Q: The target is a Bacteroidota phosphoribosylpyrophosphate synthetase.

Target sequence: MEKTNMDSLVTVLAAVEKLGFQSQFEVNGKNLVSLKTDQHFLSTEVKIAHYYRFEGESSPDDSSIMYAIECNTGEKGTLIDGYGPSANLETANFITTVNSIKK

Starting nanobody, numbered sequentially: EVQLVESGGGVVQPGGSLRLSCAASGSISSFLNMYWYRQAAGIERELIATINDYGSTKYVDSVKGRFTISRDNSENTMYLQMNSLRAEDTGLYYCAANRFLEYDFDIYWGQGTLVTVSS

A model of the two together, with the target as the first chain:
Amino acid sequence: MEKTNMDSLVTVLAAVEKLGFQSQFEVNGKNLVSLKTDQHFLSTEVKIAHYYRFEGESSPDDSSIMYAIECNTGEKGTLIDGYGPSANLETANFITTVNSIKK
Amino acid sequence: EVQLVESGGGVVQPGGSLRLSCAASGSISSFLNMYWYRQAAGIERELIATINDYGSTKYVDSVKGRFTISRDNSENTMYLQMNSLRAEDTGLYYCAANRFLEYDFDIYWGQGTLVTVSS
Repeated sequence: MEKTNMDSLVTVLAAVEKLGFQSQFEVNGKNLVSLKTDQHFLSTEVKIAHYYRFEGESSPDDSSIMYAIECNTGEKGTLIDGYGPSANLETANFITTVNSIKK
Repeated sequence: EVQLVESGGGVVQPGGSLRLSCAASGSISSFLNMYWYRQAAGIERELIATINDYGSTKYVDSVKGRFTISRDNSENTMYLQMNSLRAEDTGLYYCAANRFLEYDFDIYWGQGTLVTVSS
């Protein structure tokens, strides 16, 4: 998948779903939770294959970001968050710890 | 490859101030988000502040009004101005940044700089 910006979230979501990213994820505390399977993943158990940023219609403050994520079980899906002031800090923390600093 | 190096940590009395720096070995203009984390002894690392490439910032409640994150793309450096420091602010402070390069989503971490708040 090319990492270029696309016109809309709907278009990009459809494209990544065709590549197998069909689960929908959310962050709950320190875990990524699959809404499809109810499985929980630590940030050390996933990788980010791509991200896509979508500009807000009125201002950059309305922007959002989508992460295409692959889990160590082979499950693939997407995680959507705000970008900037609307960003969720738990989600930000999960994403930044995907490559653990304990290298 | 980009390296992040923190500096500016030290020993300071309660109520004092420190300014931390996170210098990049390359351009930060391609970084989407940059972050400050802190880690007290025996506790997991805590995200405390973020700044994105539009200049938008976000803070955890425990540092709002006391800490200010900023970035200077021309200096390739991010900063954390810490005012009204408290004993509970003692810990290792890490910077981190993410960027997207062609086919990869990269996350970079610094090594940490120690802040000690004690009388």

A: All structures and binding outcomes here are predictions from scored interface models, not measurements.

Q: How does N98Y+I107Y fare? The nanobody's CDR3 residue Asn98 grazes target Ile95, and its Ile107 rests on target Thr96.

A: It is expected to reduce affinity, so the starting design remains the parent. No reliable binding pose emerges. Crowding by tyrosine is plausible, but neither mutation is isolated.

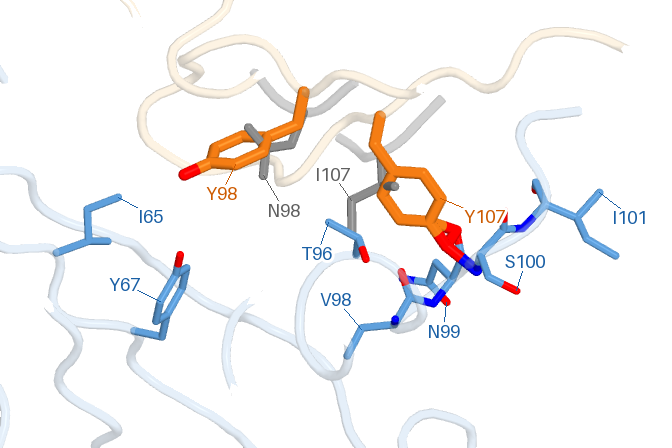
N98Y+I107Y near target Tyr67 and Thr96, with old side chains gray, new ones orange and target residues blue. These views use one predicted model apiece and draw its polar contacts as dashes; the text follows the consensus of the predictions, so the two can differ.

Q: What about D106E+I107T in CDR3? Asp106 has no stable partner, while Ile107 touches target Thr96.

A: This variant is superior by the score and becomes the parent. Glu106 meets target Ile101. Thr107 still touches target Thr96, hydrogen-bonds to its backbone, and pairs backbones with target Ile101. Either mutation could be helping to anchor the loop.

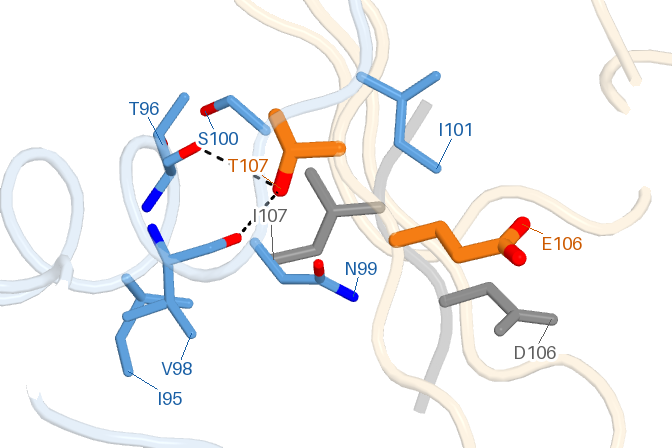
D106E+I107T beside target Thr96, Asn99 and Ile101.

Q: And K58Q? This CDR2 lysine lies against target Leu89 and hydrogen-bonds to the backbone of target Pro85 and Ala87.

A: Predicted affinity is essentially unchanged, and Lys58 stays. Glutamine keeps those bonds and adds one to target Gly84, suggesting that hydrogen bonding matters more here than charge.

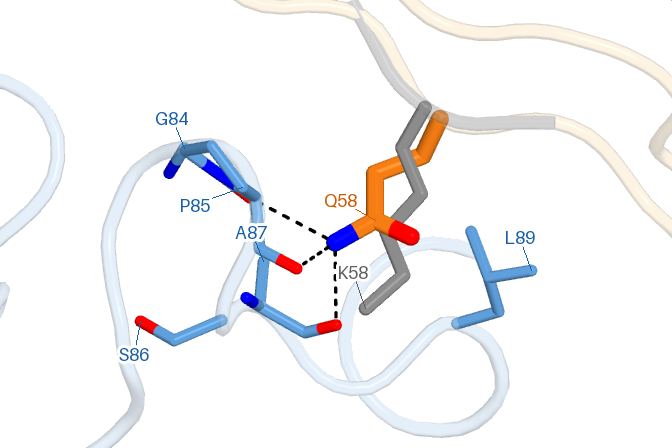
K58Q with target Pro85, Ala87 and Leu89.

Q: In CDR2, Ser56 touches target Gly84 and Pro85, and Thr57 skims that proline. What does S56G+T57A do?

A: It is expected to enhance affinity, and both mutations carry forward. The smaller residues make little contact, but binder Asn52 now reaches target Gly84, and binder Val60 reaches target Leu89. Trimming may let these neighbors settle closer.

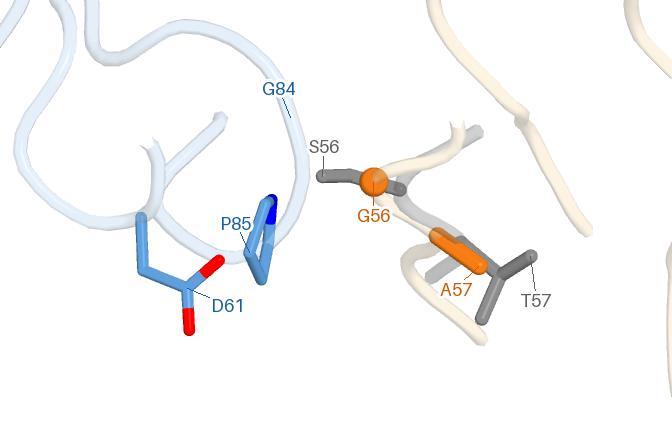
S56G+T57A near target Gly84 and Pro85.

Q: Y103G removes a CDR3 ring with no consistent target contact. Does that matter?

A: The variant is superior by the score and becomes the parent. Gly103 only brushes target Lys47, so contacts do not explain the gain.

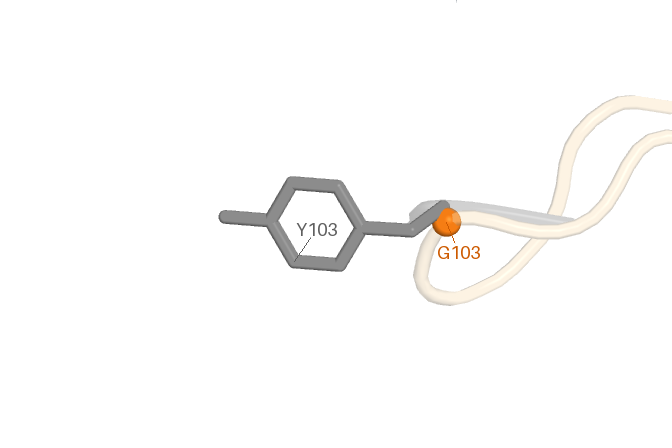
Y103G, with no target residue close enough to draw.

Q: What about T107V? Binder Thr107 touches target Thr96, bonds to its backbone, and pairs backbones with target Asn99 and Ile101.

A: Valine is expected to reduce affinity, so threonine stays. Contact with target Thr96 survives, but the hydrogen bonds disappear. Since the two side chains are similar in size, the hydroxyl probably holds this segment in place.

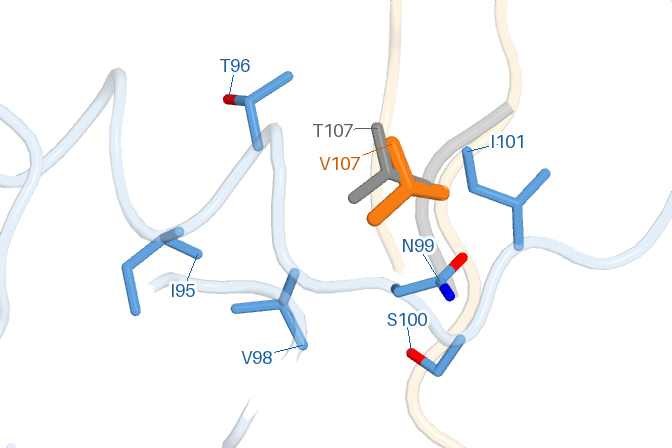
T107V beside target Thr96, Asn99 and Ile101.

Q: And N33S+G103A? Asn33 in CDR1 lightly touches target Tyr67 and Tyr83, as Gly103 does target Lys47.

A: It scores about level with the parent and is set aside. Ser33 grazes target Tyr83 and Ala103 has no lasting partner, so little seems to be gained or lost.

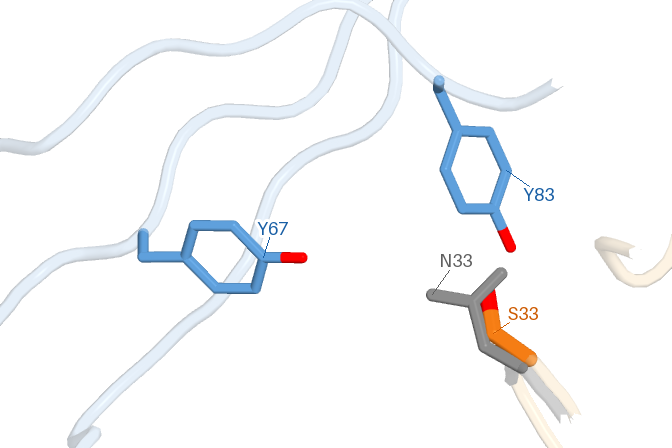
N33S near target Tyr67 and Tyr83.

Q: How about K58Q+E106D? Binder Lys58 contacts target Pro85, Ala87 and Leu89, and binder Glu106 leans on target Ile101.

A: This pair is far inferior by the score and is dropped. Gln58 retains only target Leu89, and the shorter Asp106 hardly reaches target Ile101. K58Q alone is neutral in an earlier parent, which points toward E106D or the combination without settling the cause.

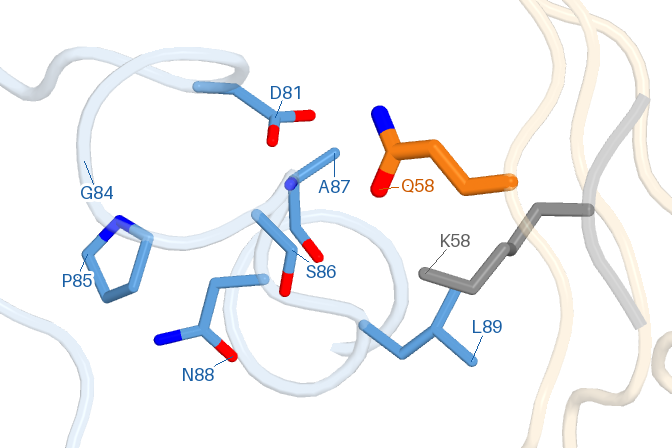
K58Q among target Pro85, Ala87 and Leu89.

Q: What happens with T107Y, replacing the threonine bonded to the target backbone at Thr96, Asn99 and Ile101?

A: It is expected to reduce affinity sharply, and Thr107 remains. The nanobody cannot be placed with confidence. A large ring probably does not fit where the two backbones approach.

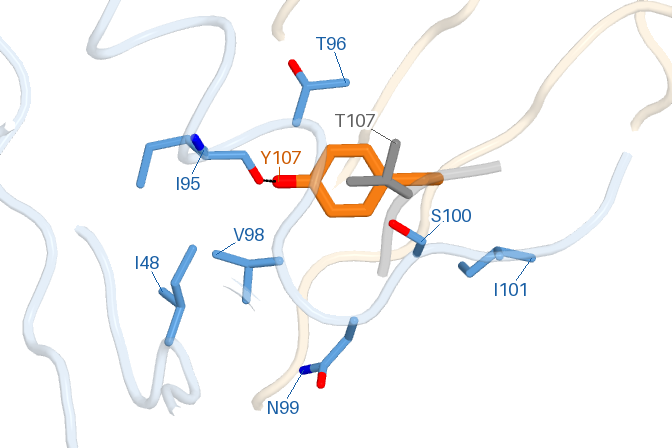
T107Y near target Ile48, Thr96 and Ile101.

Q: Does N98L change anything, given binder Asn98's faint contact with target Ile95?

A: Predicted affinity holds about steady, so the parent stands. Leucine also just grazes that residue. Nearby, binder Phe105 trades target Ile95 for Tyr51, one of several shifts that may cancel out.

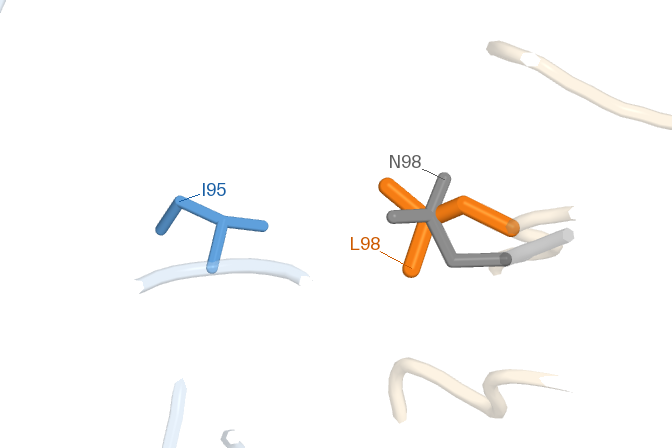
N98L beside target Ile95.

Q: Leu32 in CDR1 sits against target Tyr51 and Tyr83. What does L32S do?

A: It is inferior by the score, and leucine stays. Ser32 touches target Tyr51 and makes a backbone hydrogen bond to target Tyr83, but no longer packs against it. These aromatic residues seem to favor a larger nonpolar partner.

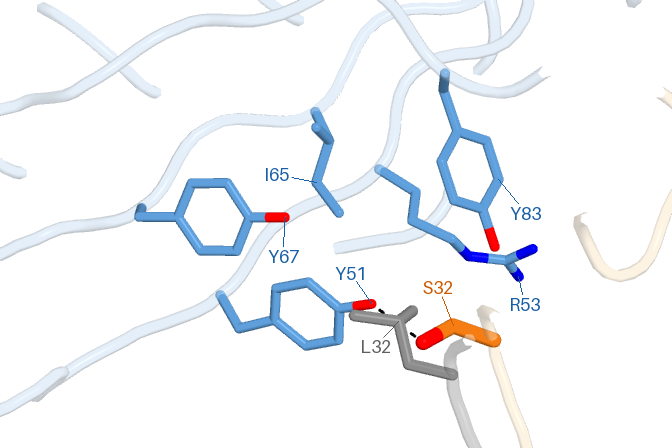
L32S with target Tyr51 and Tyr83.

Q: And Y54D+D104E? Tyr54 in CDR2 lies against target Pro60 and Tyr83 and bonds to their backbones. Asp104 in CDR3 skims target Lys47 and Asn99.

A: The pair is expected to reduce affinity and is not kept. Asp54 gives up the tyrosine's contacts for a salt bridge with target Arg53, close to the like-charged target Glu55. Glu104 brushes target Asn99. Lost packing and repulsion may contribute, though neither mutation is isolated.

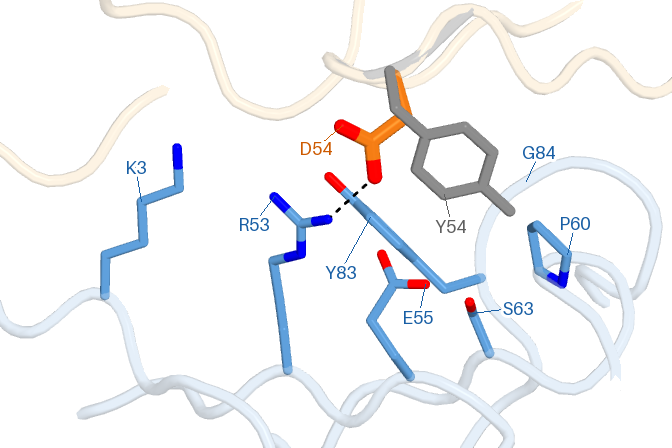
Y54D near target Arg53, Glu55, Pro60 and Tyr83.

Q: What about N33W+Y59M? Binder Asn33 scarcely reaches target Tyr67 and Tyr83, and Tyr59 in CDR2 grazes target Leu89.

A: This variant is expected to enhance affinity and becomes the parent. Trp33 hydrogen-bonds to target Tyr67 and covers target Tyr83 and Gly84, while Met59 stays peripheral. The indole offers both a broad surface and a donor, making it the likelier contributor, although the mutations come together.

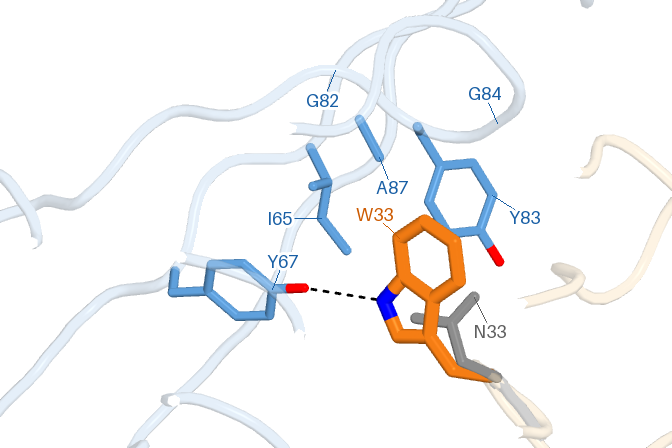
N33W with target Tyr67, Tyr83 and Gly84.

Q: Binder Leu32 now touches target Tyr51, Arg53, Ile65 and Tyr83, and Phe100 in CDR3 spans target Ala49, His50 and Tyr51. How does L32D+F100M compare?

A: It is inferior by the score, so the parent stays. Asp32 bonds to target Tyr51 and forms a salt bridge with target Arg53, but loses target Ile65. Met100 gains a backbone bond to target Tyr51 but loses target Ala49, and binder Trp33 loses its hydrogen bond. The new bonds may not repay the cost of burying a charge and losing packing.

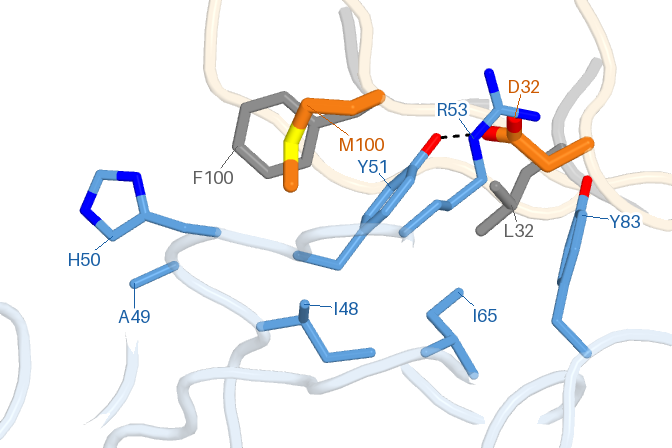
L32D+F100M near target Ala49, Tyr51, Arg53 and Ile65.

Q: And Y54R+D104E? Binder Tyr54 still engages target Pro60 and Tyr83, while binder Asp104 has no regular partner.

A: The score is roughly unchanged, and neither mutation is kept. Arg54 loses the tyrosine's contacts and sits near the like-charged target Arg53, while Glu104 grazes target Lys47. The contacts do not explain why this is tolerated.

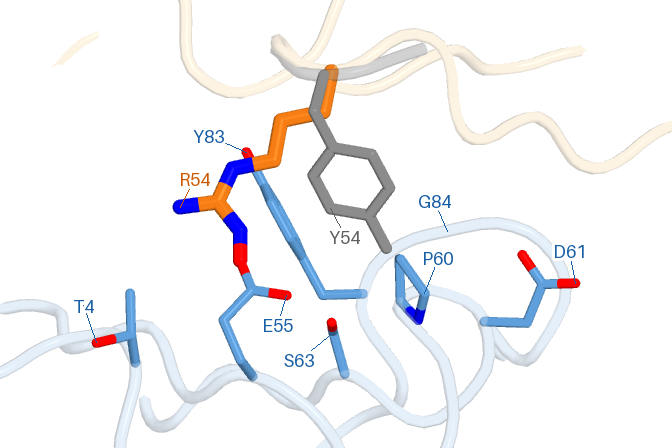
Y54R near target Glu55, Pro60 and Tyr83.

Q: What of Y54M+F100I, replacing the rings that meet target Pro60 and Tyr83, and target Ala49 through Tyr51?

A: It is expected to reduce affinity, so both rings stay. Met54 keeps only target Tyr83, and Ile100 loses target Ala49. Because position 54 can tolerate arginine, losing binder Phe100 may matter more, but that remains an inference.

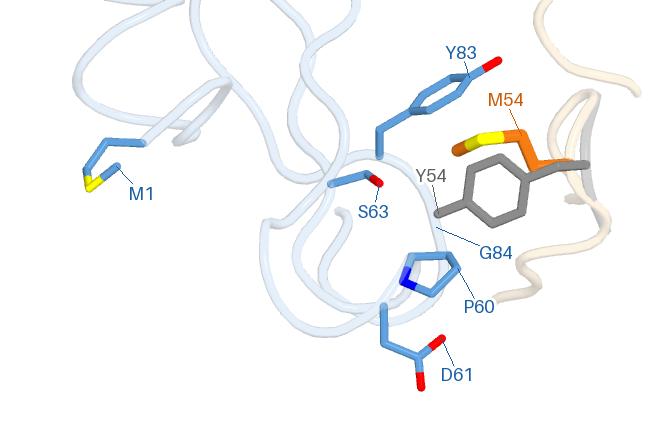
Y54M beside target Pro60 and Tyr83.

Q: Which variant ranks highest overall?

A: The one carrying N33W+S56G+T57A+Y59M+Y103G+D106E+I107T. It is far superior to the start by the score, and its interface is confidently modeled.

Its sequence: EVQLVESGGGVVQPGGSLRLSCAASGSISSFLWMYWYRQAAGIERELIATINDYGGAKMVDSVKGRFTISRDNSENTMYLQMNSLRAEDTGLYYCAANRFLEGDFETYWGQGTLVTVSS

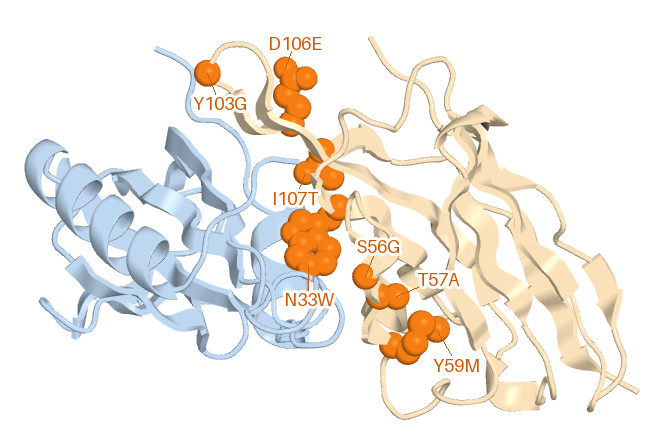
The final complex, with the target pale blue, the binder pale orange and side chains differing from the start as orange spheres.

Q: What does this target want from a binder?

A: The predictions favor nonpolar and aromatic side chains around target Tyr51, Tyr67 and Tyr83, supplied by binder Leu32, Trp33, Tyr54 and Phe100, with binder Phe105 against target Ile48 and Ile95. Binder Tyr37 and Leu47 meet the target helix around Asn93, while binder Asp53 and Glu44 form salt bridges with target Arg53 and Lys30, respectively.

On the binder, they also favor a small hydrogen-bonding threonine at 107, probably glutamate at 106, a donor such as lysine at 58, glycine at 103, and a small pair at 56 and 57. They disfavor valine and especially tyrosine at 107, and small polar residues at 32. More tentatively, because the evidence comes from paired mutations, they argue against aspartate at 54 and against giving up the ring at 100.